Interviewer: The starting design is a nanobody against an HTH gntR-type domain-containing protein from Eubacteriales.

Target: MEYRTVSIADQVFEKIERDILSGEYSHGEVLTENRLSEKHDVSRTPVREALRKLEQQHLIEMSTKGAVVKLFIS

Starting binder: QVQLVESGGGLAKPGGSLRLSCVATGTTERIYLMGWYRQAPGKDRELVAEIYSSGSPYYADSVKGRFTISRDDAKNAVYLQMSDLKSEDTAVYYCNIRIRIRGSGDDYVIEYWGQGTRVTVSS

Predicted complex (target, then binder):
């Protein structure tokens, strides 16, 4: 059986991406590292990595209060 | 060793229905994520639907409202109920699972793929 490993940071990134795109998180909602660490049962390091990737994709904007979910405009 | 056995593919007419099944064997670990991807000829493999151990599903926009994903943890099985099938749904459908393993540091995830089951939708 072929398999591969996936980093926990990538898995967390994909879950948050899905939650944003499905509307689980509202535009302007603030996602803190603590909240995400608890929700996904992971340390803050993989959360920080996931948030960096989400910001690169413009799905969030980092602020002093946490990651702010961005509105999609098409 | 982990094995994925897909079934339920075949030929359907537009507007028809099919139900895909996938059973995972060879693991006692809880399966964190189960799902379906598809690949049409000449295209990249794409996510169709996935469902987490919490029961939370996610659907690609192209299948929302037509496909329903579910899982049976007692059987280590995932199902895709496909309704209102369209010619654009013609593809090989692959079962996908992810098992989260507790590590000494952060956890890691092992991903497995099925061999695929063909779905053909034609008039």
């Amino acid at each position: 059986m072929e398999y591969r490993t996936v980093s926990i940071a990538d898995q967390v990134f994909e879950k948050i991406e899905r939650d944003i795109l499905s509307g689980e998180y509202s535009h302007g909602e603030v996602l803190t590292e603590n909240r995400l660490s608890e929700k996904h049962d992971v340390s803050r390091t993989p959360v920080r990595e996931a948030l960096r990737k989400l910001e690169q994709q413009h799905l969030i904007e980092m602020s002093t209060k946490g990651a702010v979910v961005k509105l999609f405009i098409s | 060793q982990v094995q994925l056995v897909e079934s339920g593919g075949g030929l359907a007419k537009p507007g028809g229905s099919l139900r895909l099944s996938c059973v995972a064997t060879g693991t006692t670990e809880r399966i964190y994520l189960m799902g379906w991807y598809r690949q049409a000829p000449g295209k990249d493999r794409e996510l169709v639907a996935e469902i987490y151990s919490s029961g939370s599903p996610y659907y690609a926009d192209s299948v929302k409202g037509r496909f329903t994903i579910s899982r049976d943890d007692a059987k280590n099985a995932v199902y895709l109920q496909m309704s209102d099938l369209k010619s654009e749904d013609t593809a090989v459908y692959y079962c996908n699972i992810r098992i989260r393993i507790r590590g000494s540091g952060d956890d890691y995830v092992i991903e497995y793929w099925g061999q695929g089951t063909r779905v053909t939708v034609s008039s």

How does it sit?

Designer: Numbering sequentially along each chain, CDR3 residues Val109 and Glu111 pair backbones with the target's strand at Val6 and Arg4. CDR1 and CDR2 meet the target helix carrying Gln11, Lys15 and Arg18. All structures and outcomes here are model predictions, untested by experiment.

Interviewer: What does Tyr108→Phe in CDR3 do?

Designer: The calculation is indifferent, so the start remains our baseline, the design each round builds on. Either ring rests on target Thr5, suggesting the hydroxyl is dispensable.

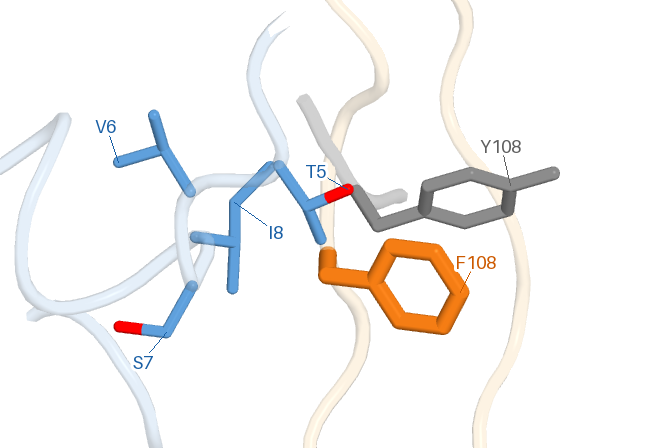
Tyr108→Phe beside target Thr5 to Ile8, with the old side chain gray, the new orange and the target blue. Dashes in these pictures mark polar contacts in a single prediction; the discussion ignores those that don't recur across predictions.

Interviewer: And Tyr58→Asp in CDR2, with Glu111→Gln?

Designer: The pair is disfavored. Tyr58 lay against target Arg18 and Ser22, while Glu111 formed a salt bridge with target Arg4. Losing the ring or that bridge could matter, but the variant has no reliable pose.

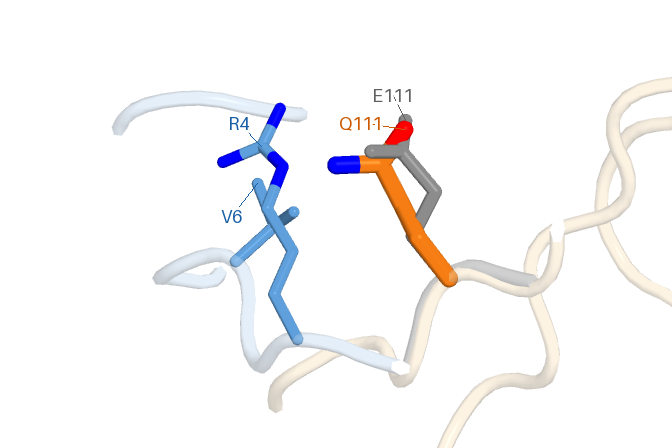
Glu111→Gln overlaid on the earlier pose, near target Arg4 and Val6.

Interviewer: What about Asp107→Val with Val109→Arg, in CDR3?

Designer: Strongly disfavored, with no dependable placement. Asp107 only grazed target Ile8, whereas Val109 nestled against target Val6 and Gln11. Arginine may be too bulky there, though either mutation could be responsible.

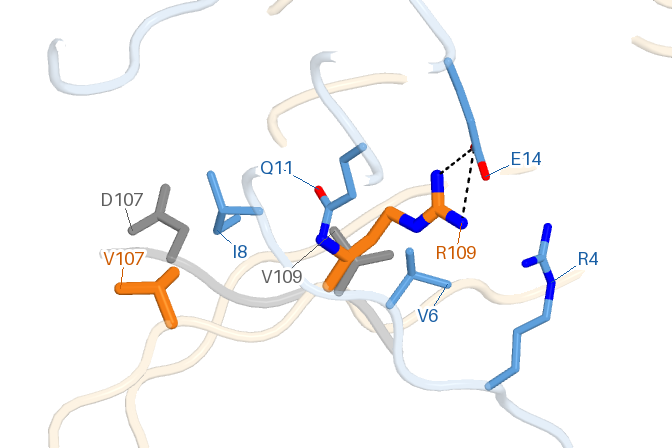
Val109→Arg and Asp107→Val near target Val6, Ile8 and Gln11.

Interviewer: How does Tyr52→His in CDR2 fare?

Designer: The calculation heavily disfavors it and cannot settle on a pose. Tyr52 leaned on target Lys15, and a smaller, more polar ring may cover lysine's hydrocarbon stem poorly.

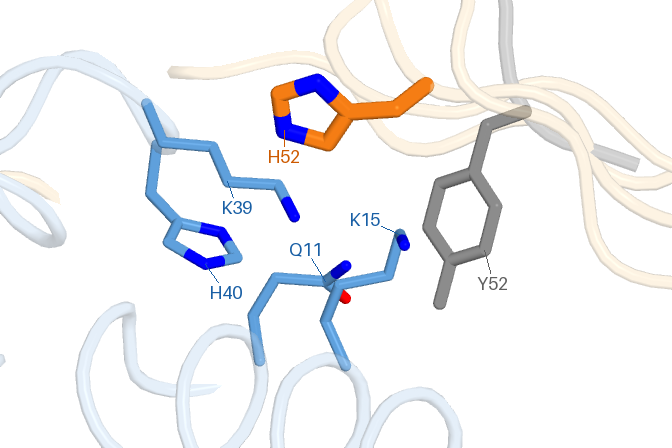
Tyr52→His with target Gln11, Lys15, Lys39 and His40.

Interviewer: And Ile110→Tyr in CDR3?

Designer: It is sharply disfavored, leaving the pose uncertain. Ile110 sat against target Tyr3, between the binder's strand-pairing residues, where a large ring might disturb the backbone alignment.

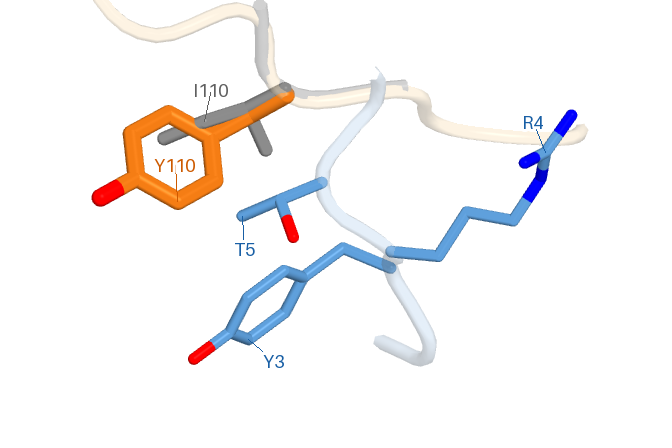
Ile110→Tyr overlaid on the earlier pose, beside target Tyr3, Arg4 and Thr5.

Interviewer: What happens with Tyr32→Arg in CDR1?

Designer: That is disfavored by a wide margin. Tyr32 packed against target Gln11, and the variant cannot be placed reliably. A flexible, charged chain is probably a poor substitute for a flat ring.

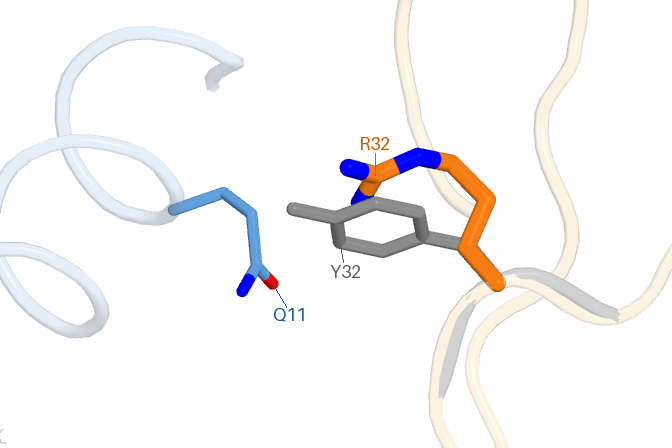
Tyr32→Arg overlaid on the earlier pose, next to target Gln11.

Interviewer: Suppose a round combines Asp107→Ser and Val109→Thr?

Designer: They are neither favored nor disfavored, so the start is still the baseline. Ser107 gains a backbone hydrogen bond with target Ile8. Thr109 keeps the strand pairing and adds hydrogen bonds to target Val6 and Gln11. Losses may offset this: binder Arg98 gives up its salt bridge to target Glu14, and binder Arg100 leaves Ile8.

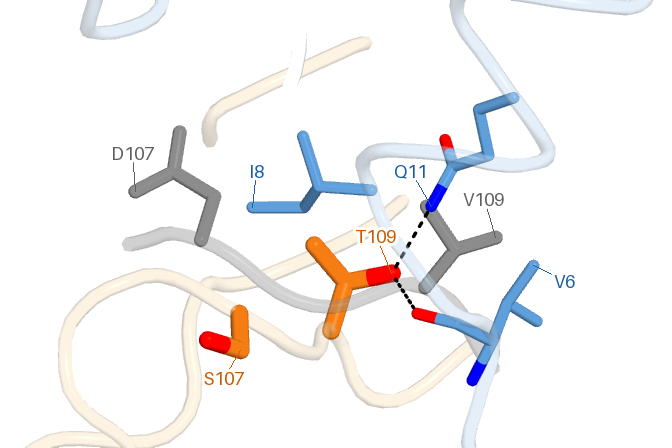
Val109→Thr and Asp107→Ser with target Val6, Ile8 and Gln11.

Interviewer: And Arg102→His in CDR3?

Designer: The calculation has no real preference, and arginine stays. Its salt bridge to target Asp41 disappears and histidine finds no lasting partner, so that bridge seems expendable.

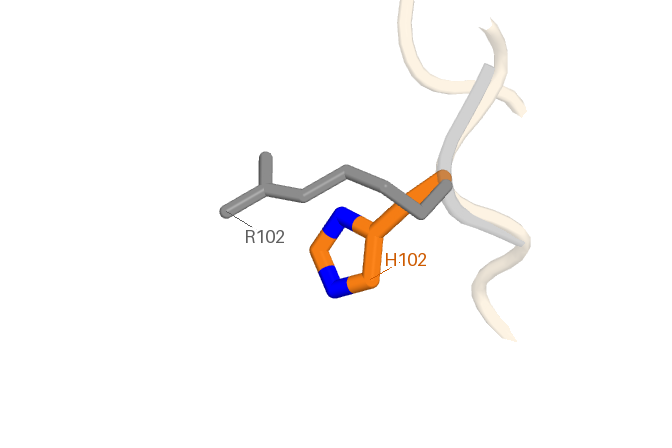
Arg102→His, with the old binder overlaid on the new pose.

Interviewer: What about Asp107→Ser alone?

Designer: This mutation is favored and enters the baseline. A glancing touch on target Ile8 becomes a backbone hydrogen bond, perhaps because a small, neutral residue lets the loop approach. Binder Val109 shifts onto Ile8, and binder Tyr32 hydrogen-bonds to target Gln11. The same Arg98 and Arg100 contacts go as in the double mutation, which suggests Thr109 was what cancelled the benefit there.

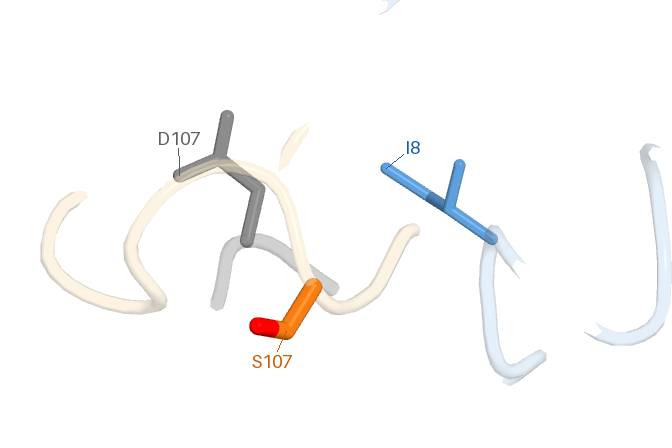
Asp107→Ser beside target Ile8, with the old binder overlaid on the new pose.

Interviewer: How does Arg98→Lys in CDR3 compare?

Designer: It is disfavored. Arginine hydrogen-bonded to target Gln11, despite lying near the target's positive Arg4 and Lys15. Lysine merely touches Gln11, and binder Tyr32 loses its hold on that residue too. Arginine's branched tip may organize this cluster.

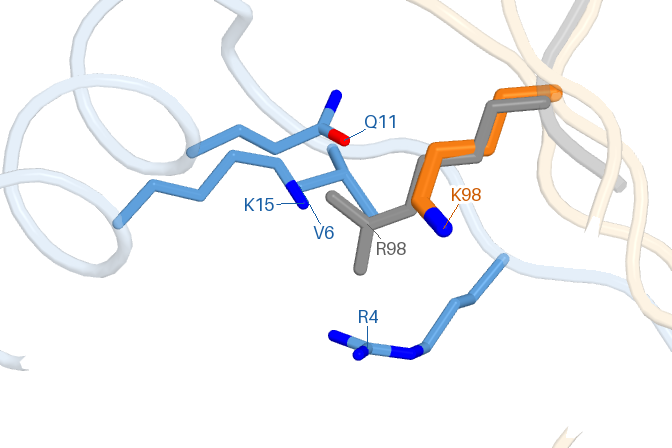
Arg98→Lys among target Arg4, Val6, Gln11 and Lys15.

Interviewer: And Asp106→Tyr, in the same loop?

Designer: The calculation strongly disfavors it, giving no trustworthy pose. Asp106 hydrogen-bonded to the backbone and side chain of target Ser43, an arrangement that probably needs a compact acceptor.

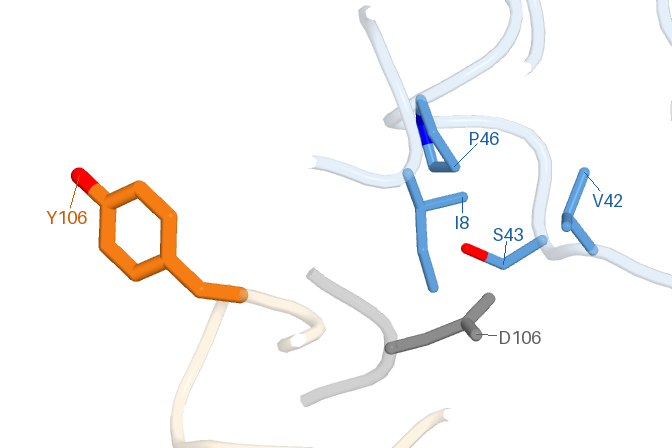
Asp106→Tyr overlaid on the earlier pose, near target Val42, Ser43 and Pro46.

Interviewer: What about Tyr32→Ile with Leu33→Ala, in CDR1?

Designer: Together they are heavily disfavored, and the placement is unresolved. Tyr32 engaged target Gln11, Asp41, Val42 and the His40 backbone, while Leu33 only brushed target Gln11 and Lys15. Losing the ring is a plausible cause, but it is not isolated.

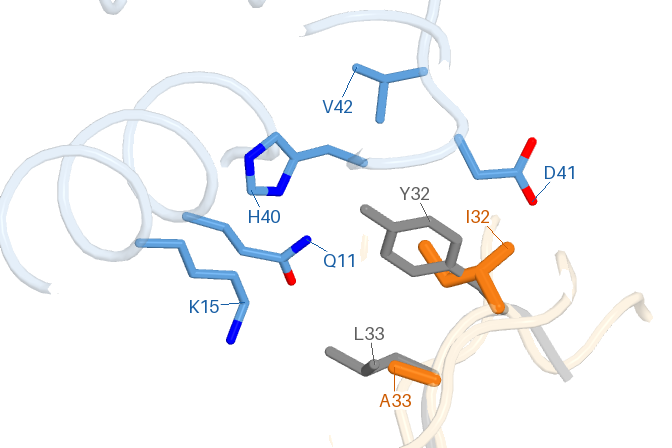
Tyr32→Ile and Leu33→Ala overlaid on the earlier pose, near target Gln11, Lys15 and His40.

Interviewer: And Tyr32→Trp?

Designer: The calculation favors it, so it carries forward. Tryptophan gives up the hydrogen bond to target Gln11, keeps the one to the target's His40 backbone, and spreads over target Ile8, Gln11 and Val42. A broader ring seems to suit this partly hydrophobic patch. Binder Ser54 also gains a hydrogen bond to the target's Lys39 backbone.

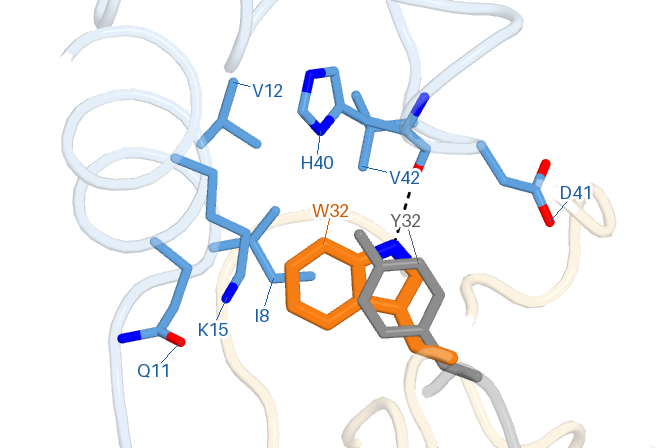
Tyr32→Trp among target Ile8, Gln11, His40 and Val42.

Interviewer: What if Trp32→Tyr comes with Tyr52→Phe?

Designer: That round is strongly disfavored and yields no clear pose. It undoes the tryptophan gain and removes the hydroxyl that likely linked Tyr52 to target His40. The size of the drop hints that this hydroxyl matters, without proving it.

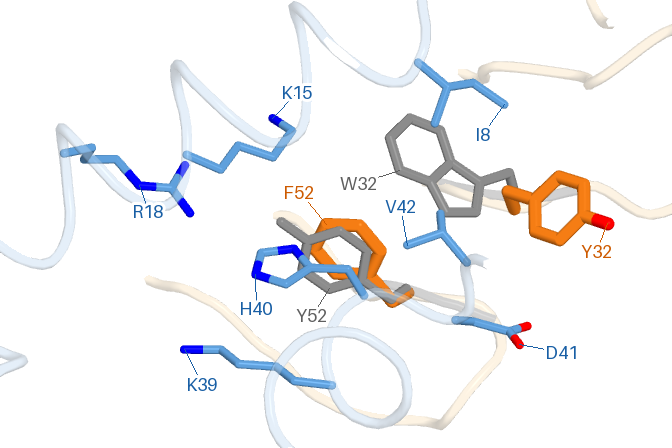
Trp32→Tyr and Tyr52→Phe overlaid on the earlier pose, near target Ile8, Lys15 and His40.

Interviewer: How about Leu33→Asp with Tyr108→Phe?

Designer: Strongly favored, and both join the baseline. Where leucine skimmed target Lys15, Asp33 forms a salt bridge. Phe108 keeps tyrosine's contacts with target Thr5 and Ser7. Binder Trp32 now reaches target Val12, and binder Tyr52 switches its hydrogen bond from target His40 to Arg18. Since Tyr108→Phe alone was neutral earlier, aspartate is the likelier driver, though the two could cooperate.

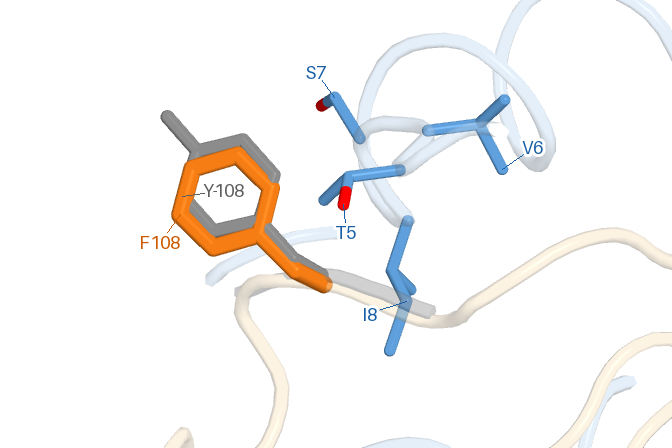
Tyr108→Phe alongside target Thr5, Val6, Ser7 and Ile8.

Interviewer: And Arg30→Tyr in CDR1, with Tyr52→Pro?

Designer: The calculation disfavors the pair. Position 30 trades a salt bridge with target Asp41 for a hydrogen bond and packing. Proline retains none of Tyr52's contacts with target Lys15, Arg18, Lys39 and His40. Either change could contribute.

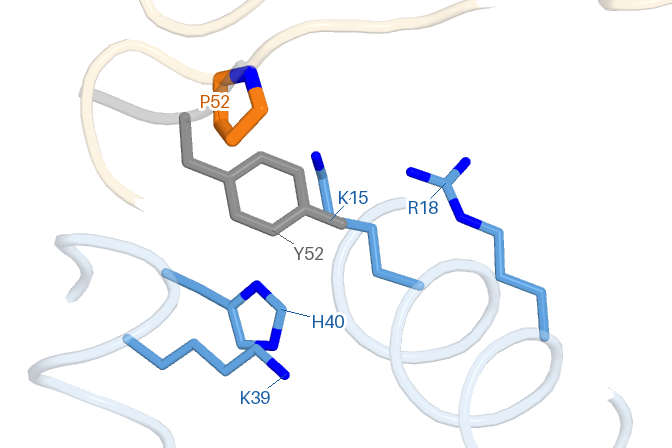
Tyr52→Pro with target Lys15, Arg18, Lys39 and His40.

Interviewer: Which design comes out best overall?

Designer: The one carrying Tyr32→Trp, Leu33→Asp, Asp107→Ser and Tyr108→Phe. It is strongly favored over the start, with a confidently predicted interface.

Final binder: QVQLVESGGGLAKPGGSLRLSCVATGTTERIWDMGWYRQAPGKDRELVAEIYSSGSPYYADSVKGRFTISRDDAKNAVYLQMSDLKSEDTAVYYCNIRIRIRGSGDSFVIEYWGQGTRVTVSS

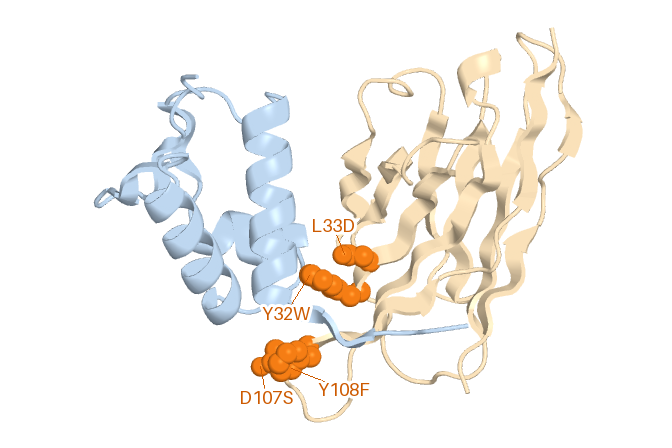
The final complex, with the target pale blue, the binder pale orange and the changed side chains as orange spheres.

Interviewer: So what does this target want from a binder?

Designer: The predictions favor a CDR3 paired along the target's strand, with small Ser107, hydrophobic Val109 and Ile110, and acidic Glu111 facing target Arg4. They prefer Asp106 at target Ser43 and Arg98 at target Gln11. Against the helices, they favor a broad aromatic at binder position 32, tyrosine at 52, and acids at 33 and 50 opposite target Lys15 and Arg18, although 50 was never varied and 33, 109 and 111 changed only in pairs.

Binder position 108 accepts either tyrosine or phenylalanine, and 102 tolerates histidine. The predictions argue against losing the ring at 32, replacing Tyr52, or putting bulky side chains at 106, 110 and possibly 109.